Interviewer: The target is the 10 kDa chaperonin of a Phycisphaerae bacterium: MTSSRSSVKSIEVVEPLGDRVLVRKDEDRKVTKVGIHLPDKMEIPTLTGRIVAISAQVENDVDYPIQQYDKVLFNPKRSIPVDFEGDNRLFVIPVEDVVAVFRKED

The starting antibody Fv, with heavy (H:) and light (L:) chains each numbered sequentially, is: VH: QVQLVQSGAEVKKPGASVKVSCKASGYTSTDDEISWVRQAPGQGLEWMGWIFLYIGVASYNQKLQGRVTMTTDTSTSTAYMELRSLRSDDTAVYYCARLFEPDFASFGYWGQGTLVTVSS VL: DIVMTQSPDSLAVSLGERATINCKSSQSLNLRGSAGNRVTWYQQKPGQPPKLLIYWASKRASGVPDRFSGSGSGTDFTLTISSLQAEDVAVYYCQSAWGTKRTFGQGTKLEIK

Structure prediction before any mutation:
């Protein structure tokens, strides 16, 4: 029987600590190759993503209405990338840098 | 169609470990998670934790932490749940389940279940 | 952790009559900035996995008959079957979702009287 251990991910639990959440950034949209002429500066790009994990502190805090898989807009300034095997879209961010949550109202 | 197919029934002795597999088909997104839920005979459902199938990030029910390990094999789209140090009260049907995409909160898709019997 | 408590543990209802199952959470499930509570109802028949009936406390999943309805908010939630059919004999579970955690009620067995 052939072992497939090289393809089996060894799981380290990525658990945000303190007032932090783990976000998986959305893939960048394809943009037109022409015409991103923004006003003078793009100092803080708008980033969106989905909540993957929530620290115990944030999860127990009723003032932060963040749920797993919420689509969020976040400020990446203080993000810490999680260089996980083959995936560079994971970031640990302070919860106050989650600036908006998108939810459907159906 | 999303399908979740689980490995077959197991009989184990106390103190042993069991590893249940769950092969996902009809869906290949790297953003998907697989949850594990168990049900002792004549009892209710107990959520055990989740793992993202393709990125290997997991979280466990605190009650089971230390005894449970979830892994994936991305080449076969298969999730695994291993429960160690088995006790007789771990006898249960073990389900894998996938979140219902409209709400990302409910389990909309379930495997057929795997009976694990721990007998002394 | 959130505890979900169902009542009654079992009930028997005549065909065509209304069945009502209640579920109470140990804390409010109201979510600031959201109109809906993340409460789910499942139906489970012997030897089968649970089947999703109701999500967001009150929305029916696709293919679920109109006789099933869910209601409630905060801590108190109800599943109603307006006209019981023979195929509705099952165990029913409520479930909360909060953060990354899911918690099931203990179940309610529904039988034909």
């Amino acid at each position: 029987m052939t072992s497939s251990r090289s393809s089996v991910k060894s799981i380290e639990v990525v658990e945000p600590l303190g007032d932090r959440v783990l976000v998986r950034k959305d893939e960048d949209r394809k943009v037109t190759k022409v015409g991103i002429h923004l006003p003078d500066k793009m100092e803080i790009p708008t980033l969106t993503g989905r909540i993957v994990a929530i620290s115990a502190q944030v999860e127990n805090d009723v003032d932060y209405p963040i749920q797993q898989y919420d689509k969020v807009l976040f400020n990446p300034k203080r993000s810490i990338p999680v260089d996980f095997e083959g995936d560079n879209r994971l970031f640990v961010i302070p919860v106050e840098d989650v600036v908006a949550v998108f939810r459907k109202e159906d | 169609q999303v399908q979740l197919v689980q490995s077959g029934a197991e009989v184990k002795k106390p103190g042993a470990s069991v590893k249940v597999s769950c092969k996902a088909s009809g869906y290949t997104s790297t953003d998907d998670e697989i949850s594990w839920v168990r049900q002792a005979p004549g009892q209710g459902l107990e959520w055990m934790g989740w793992i993202f199938l393709y990125i290997g990030v997991a979280s466990y029910n605190q009650k089971l932490q230390g005894r449970v390990t979830m892994t994936t094999d991305t080449s076969t789209s298969t999730a695994y749940m291993e429960l160690r140090s088995l006790r007789s009260d771990d006898t249960a049907v073990y389900y894998c389940a996938r979140l219902f995409e409209p709400d990302f909160a409910s389990f909309g898709y379930w495997g057929q279940g795997t009976l694990v019997t721990v007998s002394s | 952790d959130i505890v979900m408590t169902q009542s009654p543990d079992s009930l028997a209802v005549s065909l065509g009559e209304r069945a009502t199952i209640n579920c109470k959470s140990s804390q409010s499930l109201n979510l600031r900035g959201s109109a809906g509570n993340r409460v789910t109802w499942y139906q489970q028949k012997p030897g089968q996995p649970p089947k999703l009936l109701i999500y967001w406390a009150s929305k029916r999943a696709s293919g679920v008959p109109d006789r099933f309805s869910g209601s409630g908010s905060g801590t108190d939630f109800t599943l109603t079957i307006s006209s019981l059919q023979a195929e509705d004999v099952a165990v029913y579970y409520c479930q909360s979702a909060w953060g990354t955690k899911r918690t099931f009620g203990q179940g309610t067995k529904l039988e034909i009287k």

Designer: All structures and effects on binding here are a model's predictions, not measurements.

Interviewer: What happens to binding with H:Phe104Leu, L:Gly33Ile and L:Arg38Lys?

Designer: Predicted binding weakens. In the incumbent, our best design so far, H:Phe104 in CDR-H3 rests against the target's Arg50 and Tyr69, L:Arg38 pairs with its Asp70, and L:Gly33 grazes its Arg103. The candidate cannot be placed reliably, so the culprit is unclear.

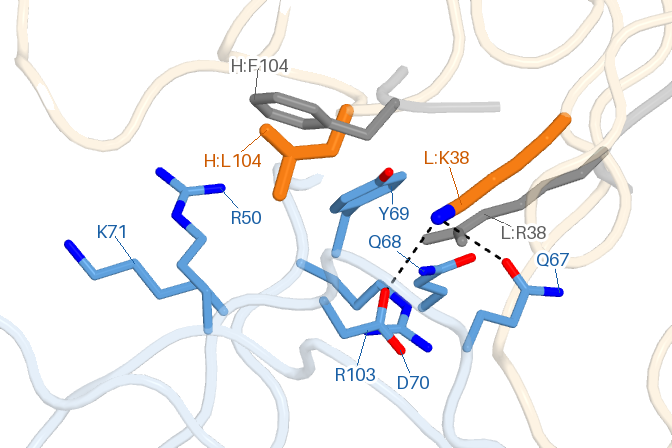
H:Phe104Leu and L:Arg38Lys near Arg50, Tyr69 and Asp70, with old side chains gray, new ones orange and target residues blue. Dashes in these pictures mark polar contacts in a single prediction; the discussion ignores those that don't recur across predictions.

Interviewer: Do H:Asp32Trp and L:Leu31Phe improve recognition?

Designer: No, modelled recognition worsens. H:Asp32 in CDR-H1 only brushes target Tyr69, while L:Leu31 in CDR-L1 leans on Gln67. The rings may be too bulky, but there is no dependable pose to check.

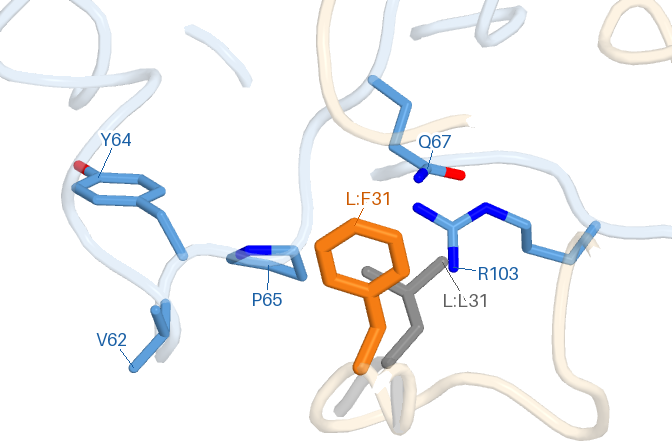
L:Leu31Phe near target Pro65 and Gln67.

Interviewer: After H:Phe104Trp, L:Gly33Tyr and L:Trp98Tyr, how well does it bind?

Designer: Less well, by prediction. Two residues grow, and L:Trp98 in CDR-L3 gives up the indole that hydrogen-bonds to the backbone of target Glu59. The new contacts are uncertain.

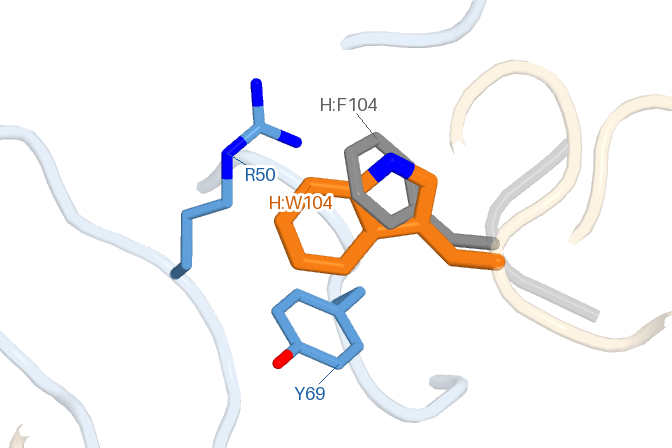
H:Phe104Trp overlaid on the incumbent's pose, beside target Arg50 and Tyr69.

Interviewer: Would L:Gly99Tyr be preferred over the incumbent?

Designer: No, the incumbent is predicted to bind better. This CDR-L3 glycine hydrogen-bonds through its backbone to target Gln67 and Gln68. A rigid ring may disturb that close approach, though the candidate's placement is unresolved.

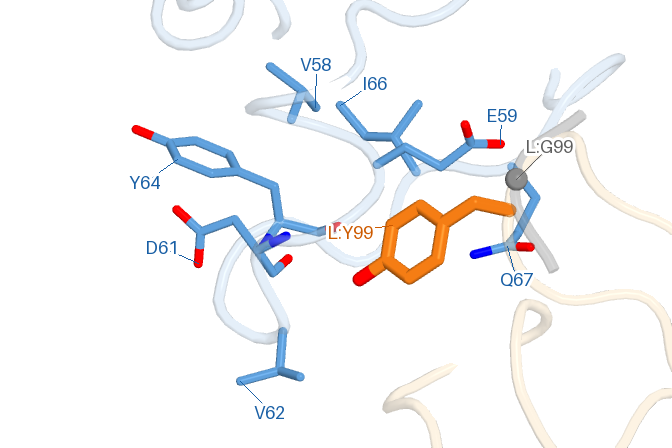
L:Gly99Tyr overlaid on the incumbent's pose, near target Glu59, Tyr64 and Gln67.

Interviewer: Would L:Lys59Glu with L:Gly99Pro outcompete the incumbent?

Designer: No, it is expected to lose. L:Lys59 in CDR-L2 lies against target Asp106, which could repel glutamate, and proline removes a backbone hydrogen-bond donor at L:99. Without a trustworthy pose, either explanation is tentative.

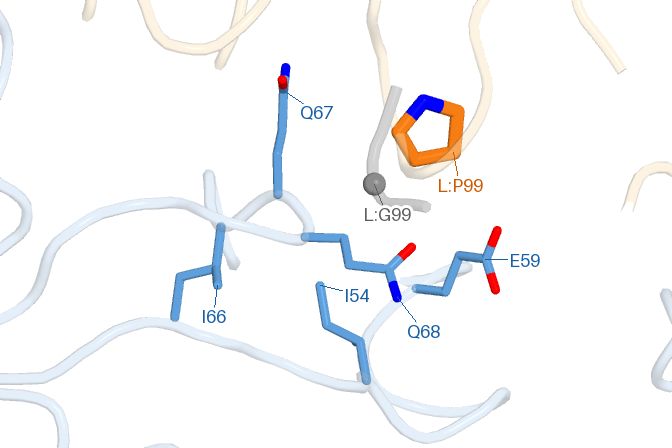
L:Gly99Pro near target Gln67 and Gln68.

Interviewer: What happens if we go with H:Ile55Leu?

Designer: Computed binding gets weaker. H:Ile55 in CDR-H2 nestles against target Arg24, Asp87 and Leu90, whereas leucine yields no convincing arrangement. Both are similarly hydrophobic, so the branching point probably matters.

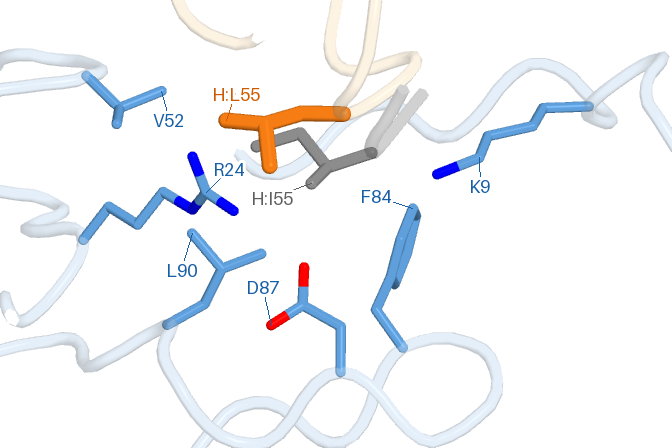
H:Ile55Leu among target Arg24, Asp87 and Leu90.

Interviewer: Does H:Phe104Glu confer improved recognition?

Designer: Yes, predicted recognition improves, and this candidate becomes the incumbent. Packing against target Arg50 and Tyr69 gives way to a salt bridge with Lys104, which H:Asp103 also engages. Although L:Arg32 loses its bridge to Asp63, an acid apparently suits this basic patch better than a ring.

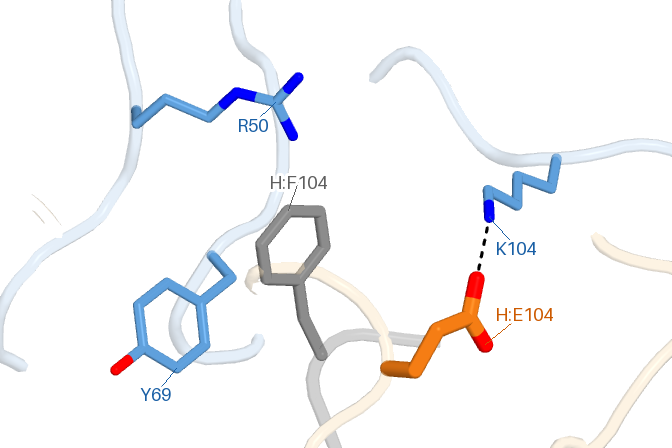
H:Phe104Glu with target Arg50, Tyr69 and Lys104.

Interviewer: How well does it bind after H:Glu33Leu and H:Trp50Leu?

Designer: Far less well, the model suggests. H:Glu33 in CDR-H1 hydrogen-bonds to target Tyr69, and H:Trp50 in CDR-H2 covers Gln68. The leucines cannot be positioned with confidence, but they offer neither a polar tip nor a broad ring.

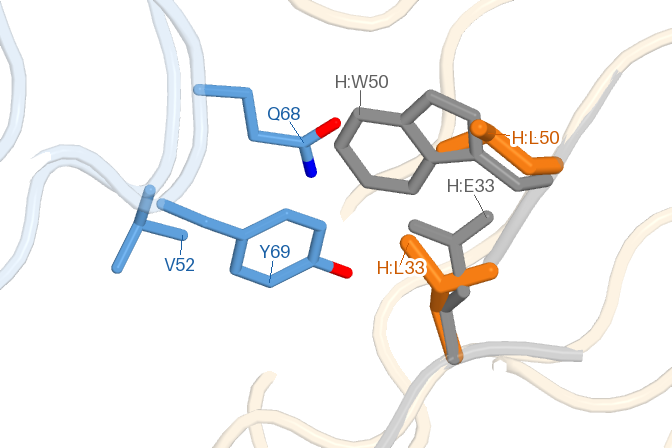
H:Glu33Leu and H:Trp50Leu overlaid on the incumbent's pose, near target Gln68 and Tyr69.

Interviewer: Would H:Glu33Arg with L:Ser34Tyr be preferred?

Designer: No, predictions strongly favor the incumbent. Arginine reverses the charge beside target Tyr69, and tyrosine adds bulk where L:Ser34 meets Arg103. Crowding is plausible at either site, but no clear binding mode emerges.

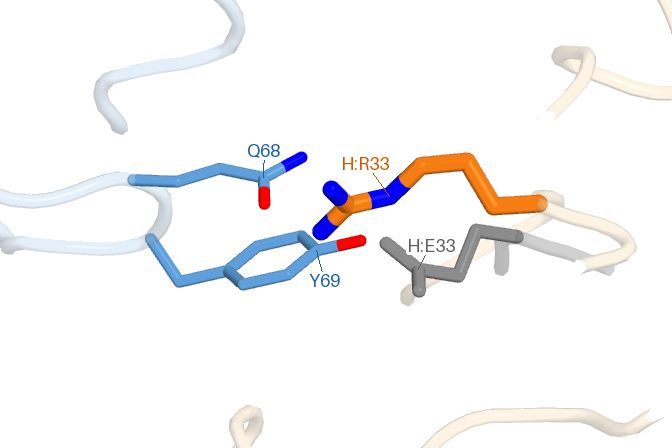
H:Glu33Arg overlaid on the incumbent's pose, beside target Gln68 and Tyr69.

Interviewer: Would H:Glu33Gln, L:Leu31Tyr and L:Ser34Arg together outcompete the incumbent?

Designer: Plausibly not; they look evenly matched in prediction, so the incumbent stays. The pose shifts: H:Gln33 hydrogen-bonds to target Gln68 instead of Tyr69, and L:Tyr31 bonds to Gln67. However, L:Arg34 sits near the like-charged Arg103, and H:Asp103 loses its bridge to Lys104. Gains and losses may cancel.

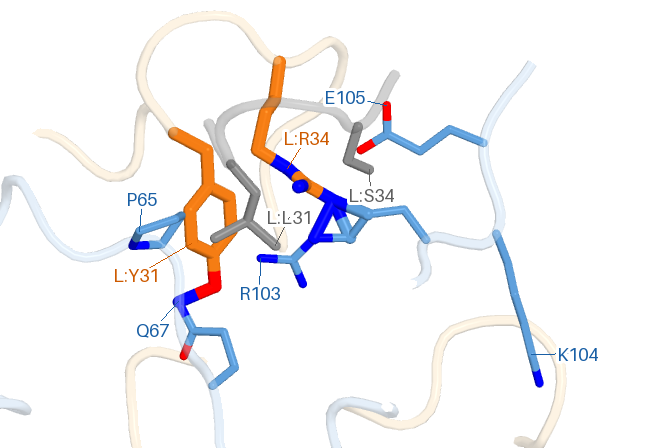
L:Leu31Tyr and L:Ser34Arg near target Pro65, Gln67 and Arg103.

Interviewer: What happens with H:Glu104Met, L:Arg38Lys and L:Thr100Ile?

Designer: Predicted binding gets much weaker. Methionine cannot keep the salt bridge to target Lys104, isoleucine lacks the hydroxyl that bonds to Glu59, and lysine may reach Asp70 less well. That is chemical inference, since the candidate's geometry is unreliable.

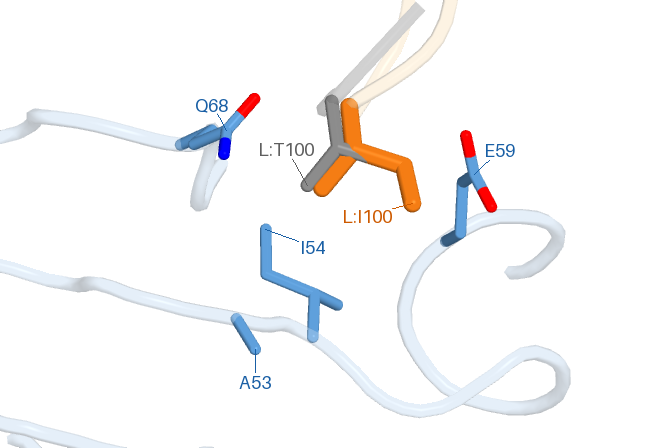
L:Thr100Ile near target Ala53, Ile54 and Glu59.

Interviewer: Do H:Glu33Thr and L:Gly99Lys improve recognition?

Designer: Yes, modelled recognition improves greatly, making this the incumbent. L:Lys99 keeps the backbone bond to target Gln67, loses that to Gln68, and hydrogen-bonds to the backbones of Val58, Asp61 and Tyr64. Its flexible, amine-tipped chain seems to suit these carbonyls as tyrosine and proline may not. H:Thr33 still touches Tyr69 without the hydrogen bond, and H:Asp31 gains a bridge to Arg50. Neither mutation can take sole credit.

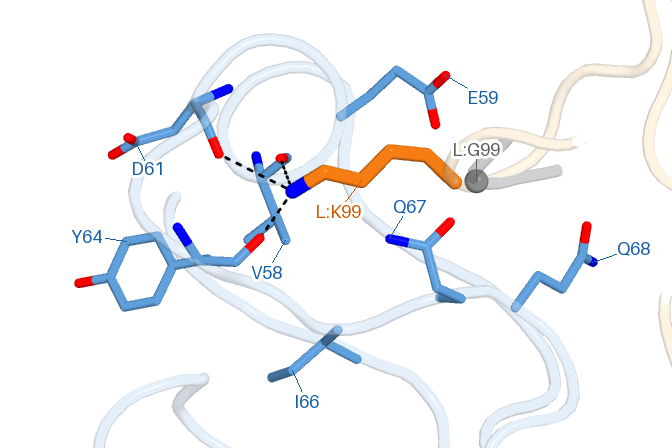
L:Gly99Lys among target Val58, Asp61 and Tyr64.

Interviewer: After H:Phe52Arg, how well does it bind?

Designer: Much less well, by prediction. H:Phe52 in CDR-H2 presses against target Val52 and Tyr69, which arginine hardly contacts, and the bridge from H:Asp31 to Arg50 disappears. This hydrophobic spot apparently prefers a ring to a charge.

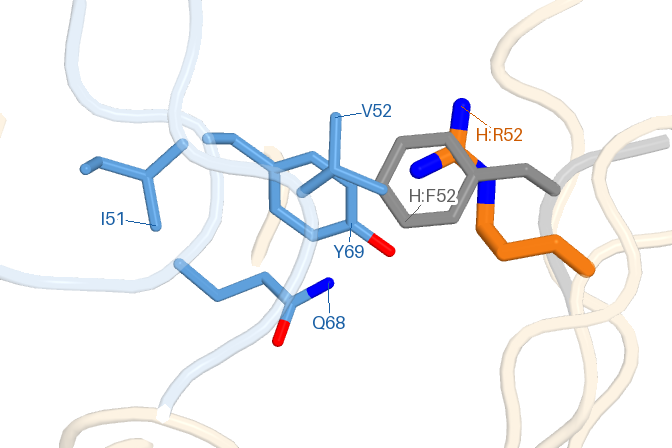
H:Phe52Arg beside target Val52 and Tyr69.

Interviewer: Would L:Trp56His be preferred for engaging the target?

Designer: No, the incumbent is expected to bind far better. L:Trp56 in CDR-L2 spans target Lys104, Glu105 and Asp106, while histidine merely skims Asp106. H:Glu104 also loses its pairing with Arg50. New polar contacts elsewhere seem unable to replace the larger ring.

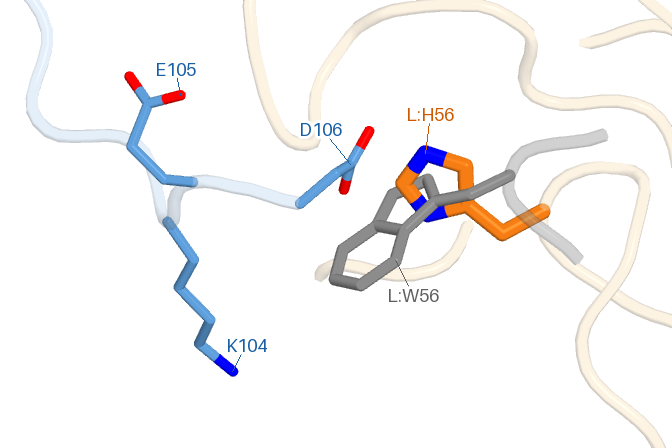
L:Trp56His beside target Lys104, Glu105 and Asp106.

Interviewer: Would a candidate with H:Glu104Tyr, L:Arg32Gly and L:Ala97Ser outcompete the incumbent?

Designer: No, it is predicted to lose. H:Tyr104 retains contact with target Tyr69 but forfeits the bridges to Arg50 and Lys104. L:Gly32 lets go of Pro65, and L:Ser97, like alanine, scarcely reaches Gln67. The lost acid is a likely contributor, though it is not isolated here.

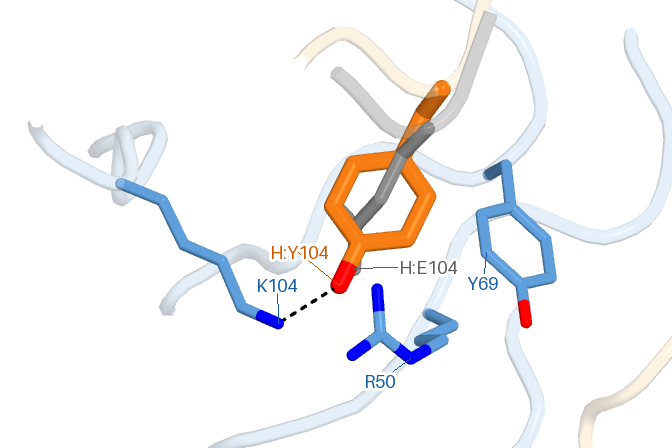
H:Glu104Tyr with target Arg50, Tyr69 and Lys104.

Interviewer: What happens to binding with H:Gly56Pro and L:Gly36Ile?

Designer: Predicted binding is roughly unchanged, so neither is kept. H:Gly56 in CDR-H2 grazes target Lys9 and Ile11; proline instead meets Val14 and Phe84, with a backbone bond to Val14. L:Ile36 brushes Glu105, where glycine has no lasting contact. H:Thr33 loses Tyr69, perhaps offsetting the gains.

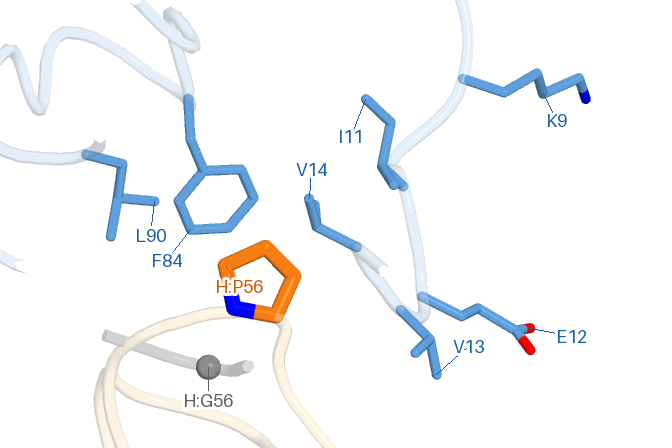
H:Gly56Pro near target Ile11, Val14 and Phe84.

Interviewer: Do L:Leu31Ile, L:Gly36Ile and L:Trp98Tyr improve recognition?

Designer: Yes, computed recognition improves, and all three enter the incumbent. L:Ile31 settles against target Pro65 and Gln67, where leucine only skims Gln67. L:Ile36 just reaches Lys104, and L:Tyr98 touches Val62 more lightly than tryptophan. Farther away, framework residues H:Thr74 and H:Ser75 gain hydrogen bonds to Ser7. The contacts do not establish which mutation helps.

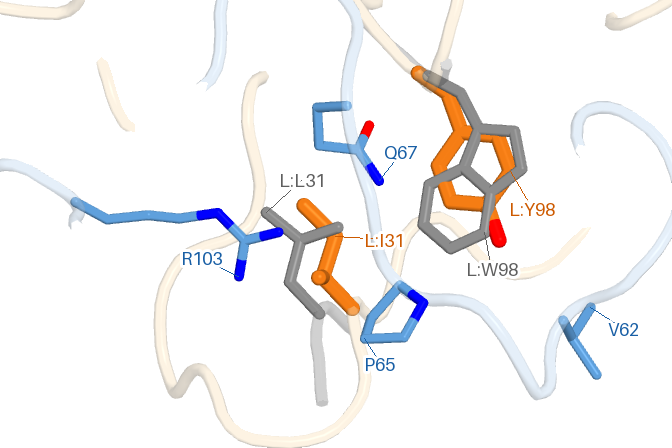
L:Leu31Ile and L:Trp98Tyr near target Val62, Pro65 and Gln67.

Interviewer: How well does this incumbent bind after H:Gly56Pro alone?

Designer: Far less well, the model predicts. Proline again trades glycine's glancing contacts for a backbone bond to target Val14, and it rests on Phe84 and Leu90. But H:Val57 loses Phe84, H:Tyr60 loses Val13, and H:Thr72 loses its backbone bond to Lys9. Stiffening this loop may cost more when the neighboring framework engages the target this way.

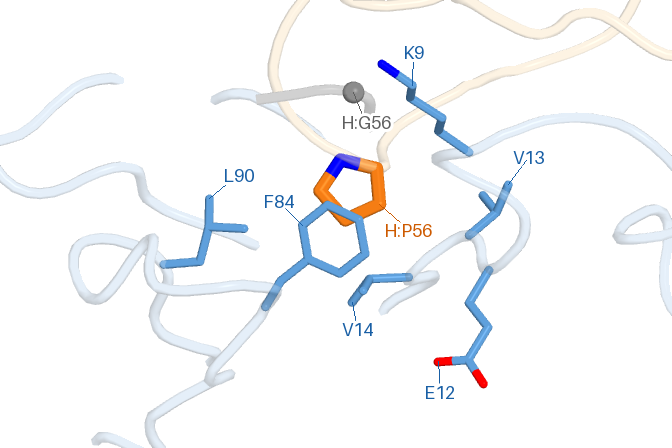
H:Gly56Pro near target Lys9, Val13, Val14 and Phe84.

Interviewer: Which design is best overall?

Designer: The one carrying H:Glu33Thr, H:Phe104Glu, L:Leu31Ile, L:Gly36Ile, L:Trp98Tyr and L:Gly99Lys. It is predicted to bind far better than the start, with moderate confidence in its interface: VH: QVQLVQSGAEVKKPGASVKVSCKASGYTSTDDTISWVRQAPGQGLEWMGWIFLYIGVASYNQKLQGRVTMTTDTSTSTAYMELRSLRSDDTAVYYCARLFEPDEASFGYWGQGTLVTVSS VL: DIVMTQSPDSLAVSLGERATINCKSSQSLNIRGSAINRVTWYQQKPGQPPKLLIYWASKRASGVPDRFSGSGSGTDFTLTISSLQAEDVAVYYCQSAYKTKRTFGQGTKLEIK

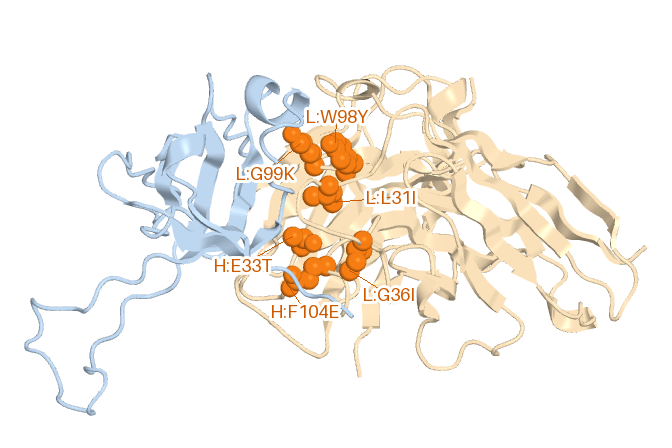
The final complex, with the target pale blue, the binder pale orange and mutated side chains as orange spheres.

Interviewer: What does this target want from a binder?

Designer: The predictions favor aromatic rings at H:50 and H:52 around target Val52, Gln68 and Tyr69, isoleucine at H:55, and tryptophan at L:56 across the target's Lys104 to Asp106. They favor acids at H:31 and H:104 facing Arg24, Arg50 and Lys104. On the less direct evidence of combined mutations, they also favor lysine at L:99 for backbone carbonyls, threonine at L:100 for Glu59, arginine at L:38 for Asp70, and compact branched residues at H:33 and L:31.

They disfavor arginine at H:52, leucine at H:55, histidine at L:56, tyrosine at L:99 and, in the final setting, proline at H:56. Removing the acid at H:104 also looks unfavorable.